The target was a MerR family transcriptional regulator from Actinomycetes, possibly a single domain of the protein.

Target sequence: MNEGSLDIAEVARRSGLAPSALRFYEKKELITSAGRNGLRRTYRPDVLERLELITCARGAGFSIAEISRFLVARPGDPDLRVRMAARARALDEQIGRLSRLRDSLRHAAVCDHEPIVECPDFKQAIGNEPAGREDGHRGPVHTAGADVMARPNGSRSNPVNLGGQS

Starting minibinder sequence: SPLSPAGKAGRRRILEMAKGVIREAEARGEIKVALKLIPLDDMVFESEDGNEEEKADILEYMEFLLNDPDVSEEIKEVVREMKEIQEAI

Predicted complex (target, then binder):
């Protein structure tokens, strides 16, 4: 049992990615092979943690170029701190939109107003009530942009306003 | 050599389809599936025109997804369409 390296097939099995994706990330210098065993690339075992970081950061919206910079950044890098904070705020906004959608769906499941869009609790959950939030902002209407993760309606009676947070 | 106009349209189509299935997986709460789909989007976006090795790797990854039991049949149908387009490029 070699603890110092894993071949590409083993990394693929353990990471849940195909070898083609591993070759791609190596070409982009996000991971580095440790050598070869015959024709197969090998990697140090910490490549698994690196791959998990890469895929999670991509899922969080960082580009490959941004990830490449993060992999070599020094602790306390001011540009890194600003970018991470900005991404965290973007994620907070996304969580808020999804929470409002979830709350709207929960209200729709138990509300007996007809039509459902007239339910005060439904309107509050999606943020349509202007009087309840005047302390925060000066904008006249707070129909915040549609949730980019939620699909727009395709039916005339589906969503009136997308966005689910209480 | 650069892709023809039809080949460039095919690449754009694949990228749109990849983003669509990633969002679909996320909307279903299938986060691990979404994370597996992201490398496909990256590989296609970063590929160079006429690079046969990259084309082969993209096709291999599509086949990997088609054989993954965690990927829904609905998403696999889209991946099959993407694969047909990629083969024609």

All structures and effects on binding described here were computed, not measured.

## Mutant 1

E24R and M43K greatly reduced predicted binding relative to the starting design, which remained the reference. Binder E24 had made no consistent contact, whereas M43, in helix 2, had rested against target S20, A21 and F24. The mutant could not be placed reliably. A charged lysine probably suited this largely nonpolar patch less well than methionine.

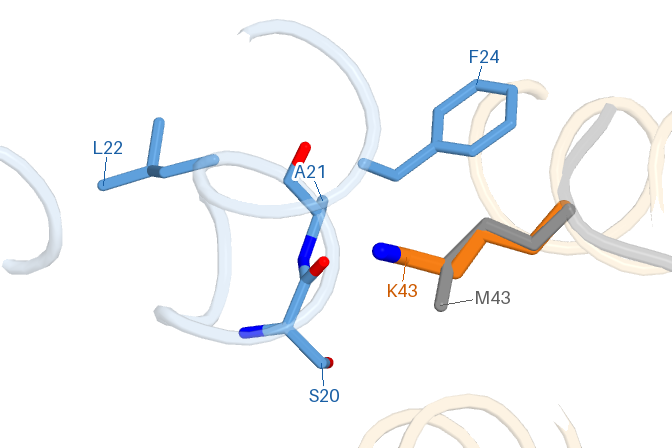
M43K with target S20, A21, L22 and F24 (old side chain gray, new side chain orange, target residues blue). Here and below, any dashes link polar atoms that lie close in one sampled model; the description keeps to bonds found in a majority of the models.

## Mutant 2

With E46R and F64I, the predicted effect was strongly negative. Binder E46 had lain against target F24 and formed a salt bridge with K28, while binder F64 had covered target L17 and A18. No dependable complex emerged, but arginine would be expected to repel K28, and isoleucine offers less surface than phenylalanine.

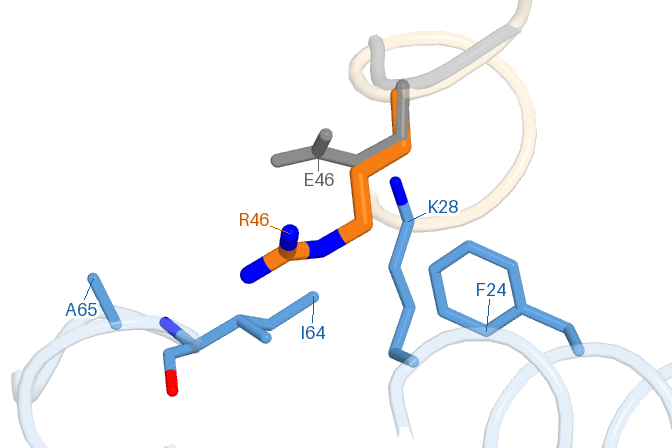
E46R with target F24, K28, I64 and A65.

## Mutant 3

E26M, D42A, M43A and E46Y produced a much poorer predicted binder, with an uncertain binding mode. Binder E26 had only grazed the target, but D42 had paired with target R58 and touched F24 and I64. Together, the helix 2 edits removed the acidic partners of target R58 and K28 and the methionine beside F24, which plausibly explained the loss.

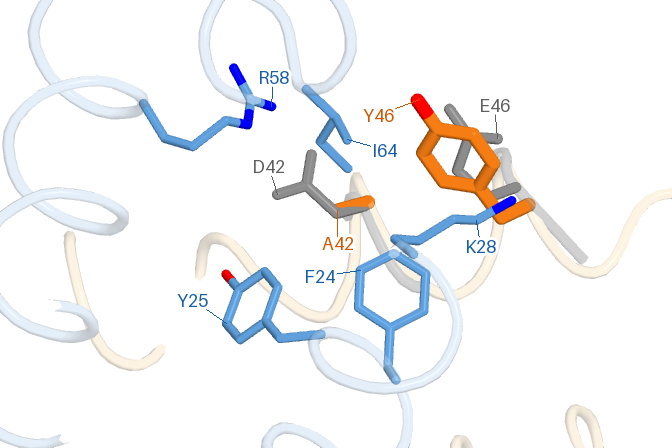
E46Y and D42A with target F24, Y25, K28, R58 and I64.

## Mutant 4

After R23Y and E46K, predicted binding was sharply reduced and the complex was poorly defined. Binder R23 had merely brushed target V148. The likelier cause was therefore the charge reversal at binder position 46, again opposite target K28.

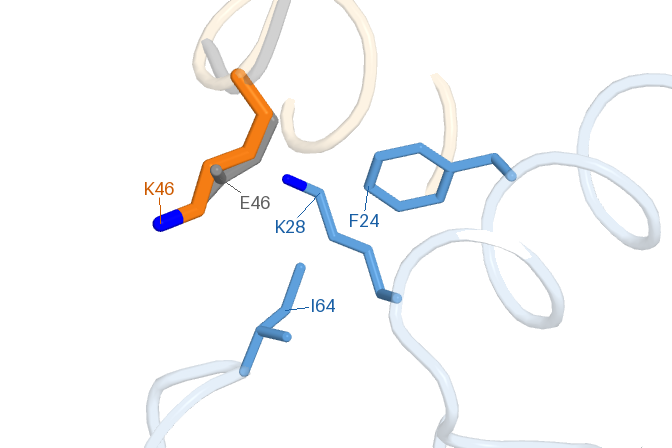
E46K with target F24, K28 and I64.

## Mutant 5

The combination of E26Y, D42E, E46D and D57S had a large negative predicted effect and left no reliable placement. Binder D57, in helix 3, had formed a salt bridge with target R23, which serine cannot do, and a backbone hydrogen bond with target S20. Binder positions 42 and 46 stayed acidic, so side-chain length may also have mattered, although these effects were not separable.

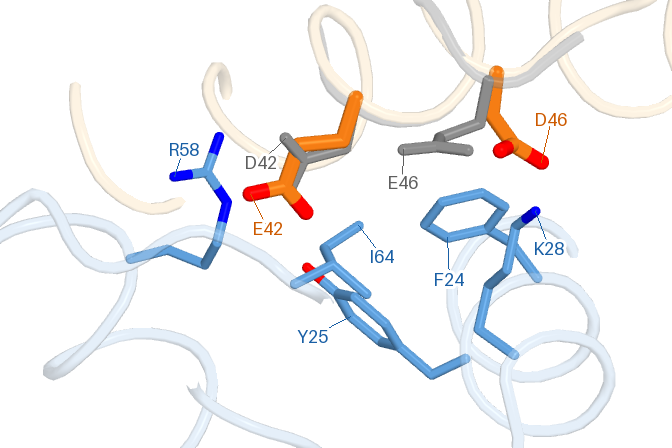
D42E and E46D with target F24, Y25, K28, R58 and I64.

## Mutant 6

D42H and E46W made the design a far poorer predicted binder. Bulky rings replaced the carboxylates that had paired with target R58 and K28. The new contacts could not be trusted, but the result suggested that aromatic surface near target F24 was no substitute for charge pairing.

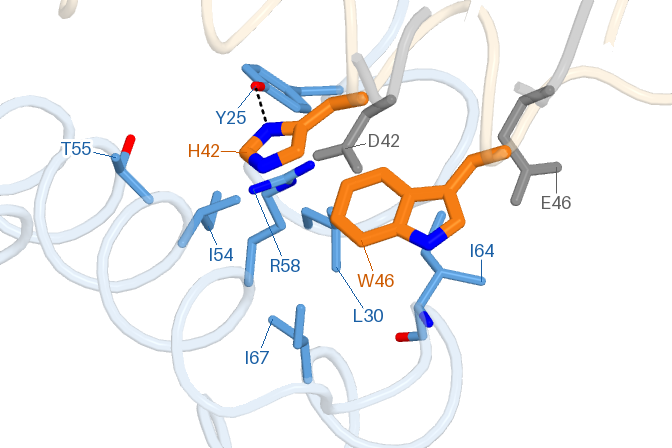
E46W and D42H with target Y25, T55, R58 and I64.

## Mutant 7

For E26L, I38E, D42R and E46Q, predicted binding was greatly reduced, with no convincing arrangement of the chains. Binder I38 and D42 had both contacted target R58. Arginine at position 42 would probably repel that residue, and glutamine at 46 lacked the charge to pair with target K28. An added acid at 38 did not rescue the design.

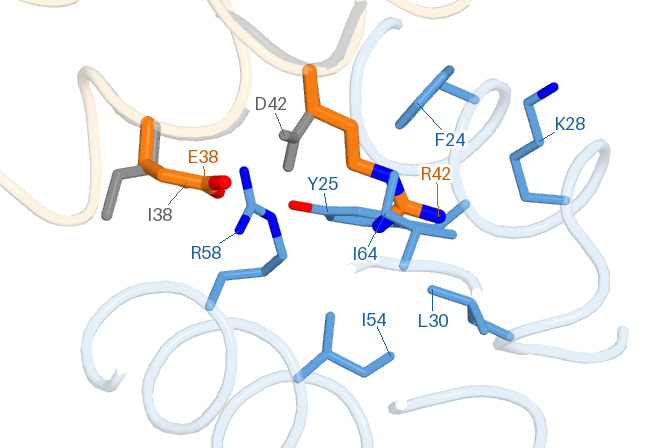
D42R and I38E with target F24, K28, R58 and I64.

## Mutant 8

L35Y, I38D, D42E and E60W had a strongly negative predicted effect, and the starting design remained the reference. Binder L35 had touched target T55, and binder E60 had lain against target S20 while pairing with R23. The mutant's position was unresolved. Loss of that salt bridge and crowding of acids near target R58 were both possible causes.

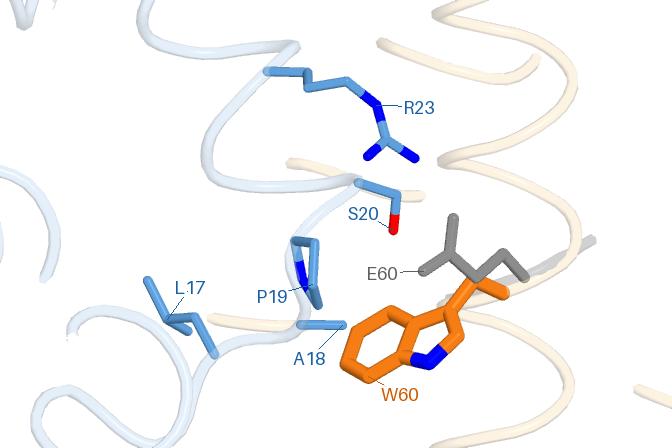
E60W with target A18, P19, S20 and R23.

## Mutant 9

P39L and E54D improved predicted binding, and this mutant became the reference. Binder P39 had contacted only target Y25, whereas L39 reached A21, F24 and Y25 in a shifted pose. Leucine probably filled this hydrophobic patch better, and it also favors a helix more than proline does. Binder D54 kept the salt bridge to target K27, making P39L the likelier contributor, though it was not tested alone.

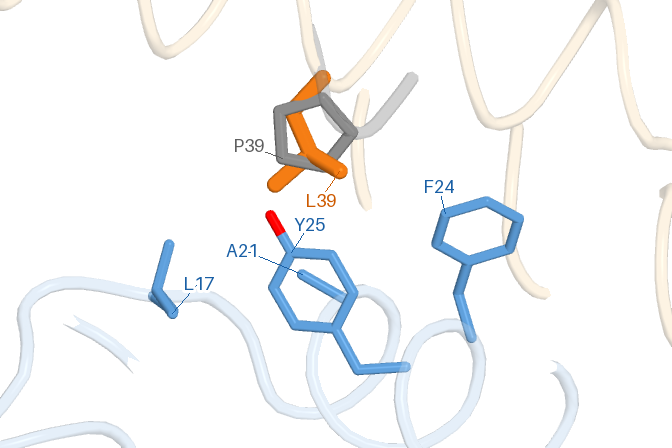
P39L with target L17, A21, F24 and Y25.

## Mutant 10

R12E, R23A, E26Q and D41W yielded a better predicted binder than mutant 9 and were carried into the new reference. The pose moved again. Binder D41 had formed a salt bridge with target R156, whereas W41 lay against P159 in the same C-terminal loop region; aromatic rings often stack well on proline. Binder positions 12 and 23 had no persistent contact before or after, and position 26 went from skimming target P159 and V160 to skimming G164. No single edit could be credited.

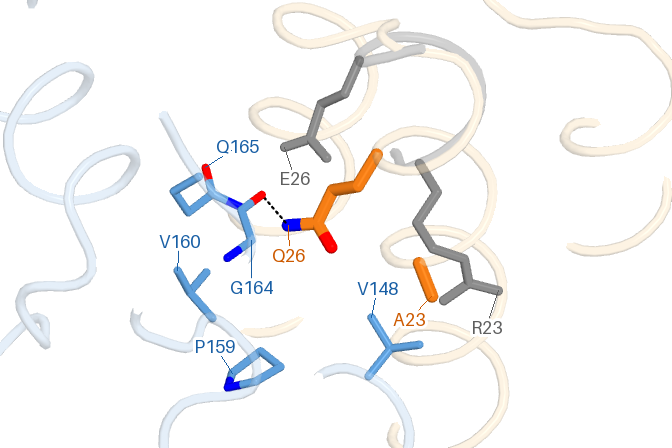
E26Q and R23A with target V148, P159, V160 and G164.

## Mutant 11

With A23I, Q26Y, I38Y and W41I, predicted binding was greatly reduced and the pose shifted. Binder I23 stayed clear of the target, while Y26 gained contact with target M149. Binder Y38 kept target V160 but lost R58, and binder I41 touched target V160 as well as P159. These contacts did not readily explain so large a loss.

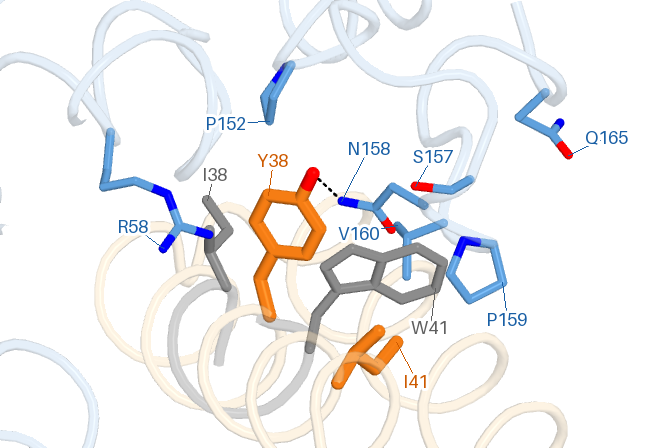
I38Y and W41I with target R58, S157, P159 and V160.

## Mutant 12

The predicted effect of A23P and D42L was strongly negative, and no credible complex formed in the model. Leucine could in principle contact target F24 and I64, but could not replace the salt bridge from binder D42 to target R58. Proline may also have disrupted binder helix 1, even though position 23 lay outside the interface.

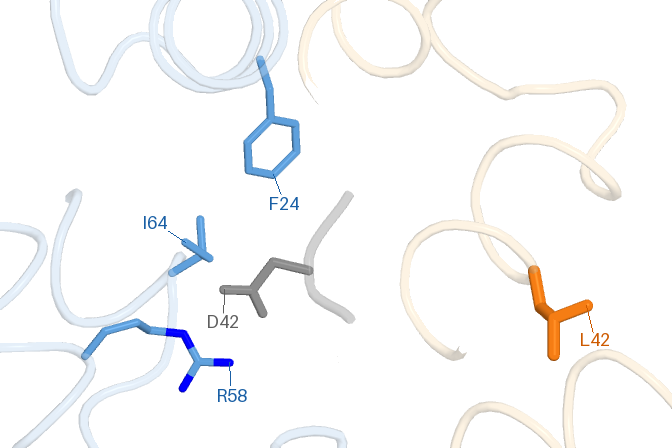
D42L with target F24, R58 and I64.

## Mutant 13

I38V and D57E left predicted binding essentially unchanged, so mutant 10 remained the reference. The smaller binder V38 retained target V160 but no longer reached R58. Binder E57 preserved the contact with target S20 and the salt bridge to R23, and also lay against that arginine. Both conservative edits seemed tolerated, unless their effects cancelled.

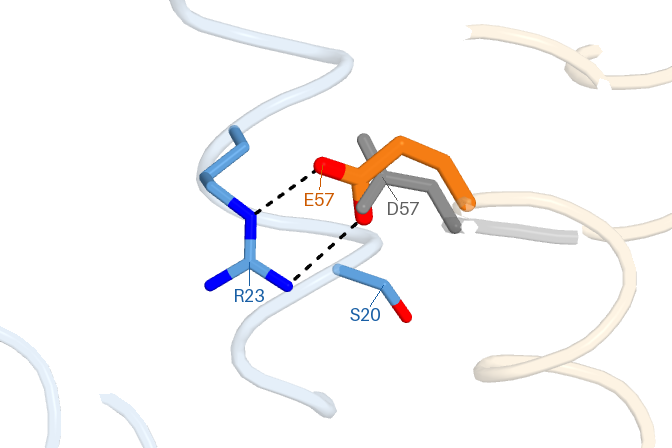
D57E with target S20 and R23.

## Mutant 14

I22L, Q26E, M43Y and E46A gave a much poorer predicted binder whose placement was doubtful. Binder I22 had touched target P159, and Q26 had been peripheral. Alanine at 46 removed the partner of target K28, while tyrosine may have fitted poorly where binder M43 had met target S20 and F24.

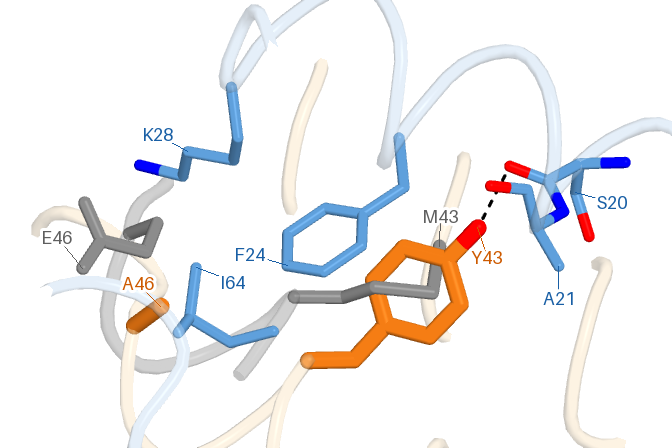
M43Y and E46A with target S20, A21, F24 and K28.

## Mutant 15

W41Y, D42Y, F45T and Y61Q markedly reduced predicted binding. Binder Y42 still touched target F24 and I64, but the salt bridge to R58 was gone. Binder Y41 and T45 lost target P159 and S157, respectively, and Q61 traded packing against target A18 and A21 for a hydrogen bond to S20. In the altered pose, binder E46 no longer packed against target K28, while binder L35 gained contacts with target R58 and G59, including a backbone hydrogen bond to R58. These gains apparently could not offset the lost charge pairing and aromatic packing.

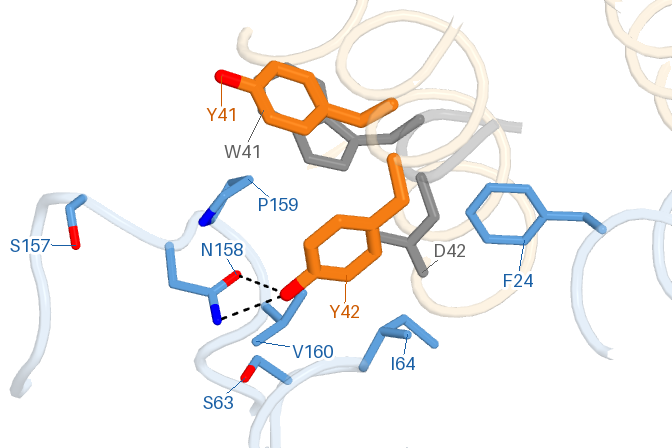
D42Y and W41Y with target F24, I64, S157 and P159.

## Mutant 16

Following I22V, K36R, D42N and M43Q, predicted binding was greatly reduced and the interface could not be assigned. The first two edits were conservative, at binder sites near target P159 and G16. Asparagine kept roughly the shape of binder D42 without its charge, and glutamine placed a polar group beside target F24. Either could have accounted for the loss.

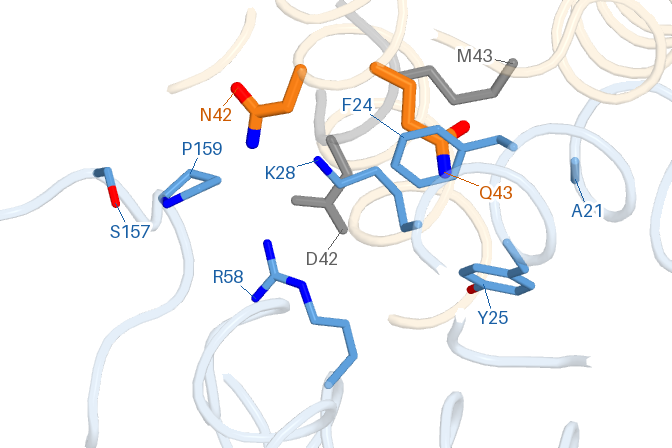
D42N and M43Q with target A21, F24, Y25 and R58.

## Mutant 17

I38N, E46R, E60R and Y61Q had a large negative predicted effect, with no trustworthy pose. The new arginines replaced the partners of target K28 and R23 and probably repelled them. The polar replacements at binder positions 38 and 61 also offered less hydrophobic surface to target V160, A18 and A21.

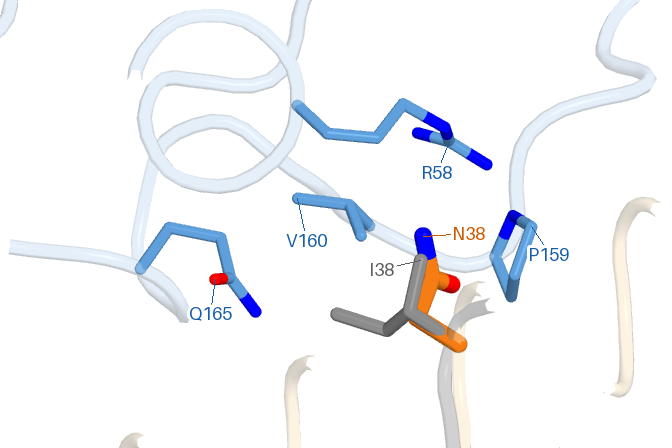
I38N with target R58, P159, V160 and Q165.

## Final design and target preferences

Mutant 10 was the best design overall, carrying R12E, R23A, E26Q, P39L, D41W and E54D. Its predicted binding was greatly improved over the start, and its interface was modelled with confidence.

Final sequence: SPLSPAGKAGRERILEMAKGVIAEAQARGEIKVALKLILLWDMVFESEDGNEEDKADILEYMEFLLNDPDVSEEIKEVVREMKEIQEAI

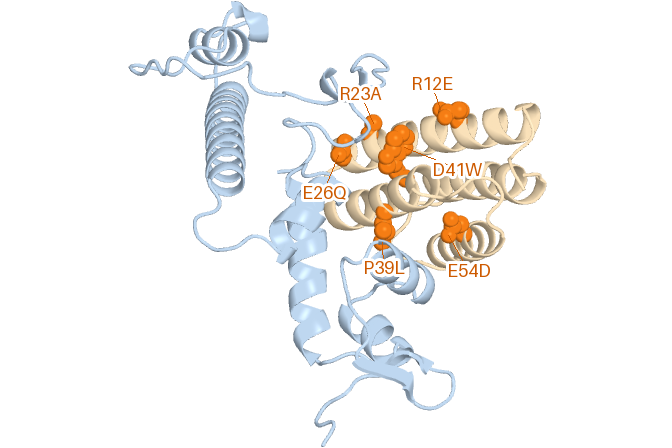
The whole final complex, with the target pale blue, the binder pale orange and side chains that differ from the start as orange spheres.

The predictions favored a hydrophobic center bordered by acids, presented by binder helices 2 and 3. Binder L39 and M43 covered the patch around target F24, and Y61 and F64 placed aromatic rings by target A18. Binder I22, I38, W41 and F45 added nonpolar contacts with target S157, P159 and V160, although such loop contacts may be less dependable.

Among the acids, binder D42 paired with target R58, E46 with K28, D54 with K27, and both D57 and E60 with R23. Either acid appeared acceptable at positions 54 and 57. In contrast, every mutant that altered D42, M43 or E46 was a far poorer predicted binder, even with acid-for-acid swaps, though none of these edits was tested alone. The predictions thus favored keeping those three residues and avoiding positive charges opposite the target's basic side chains or polar replacements in the hydrophobic contacts.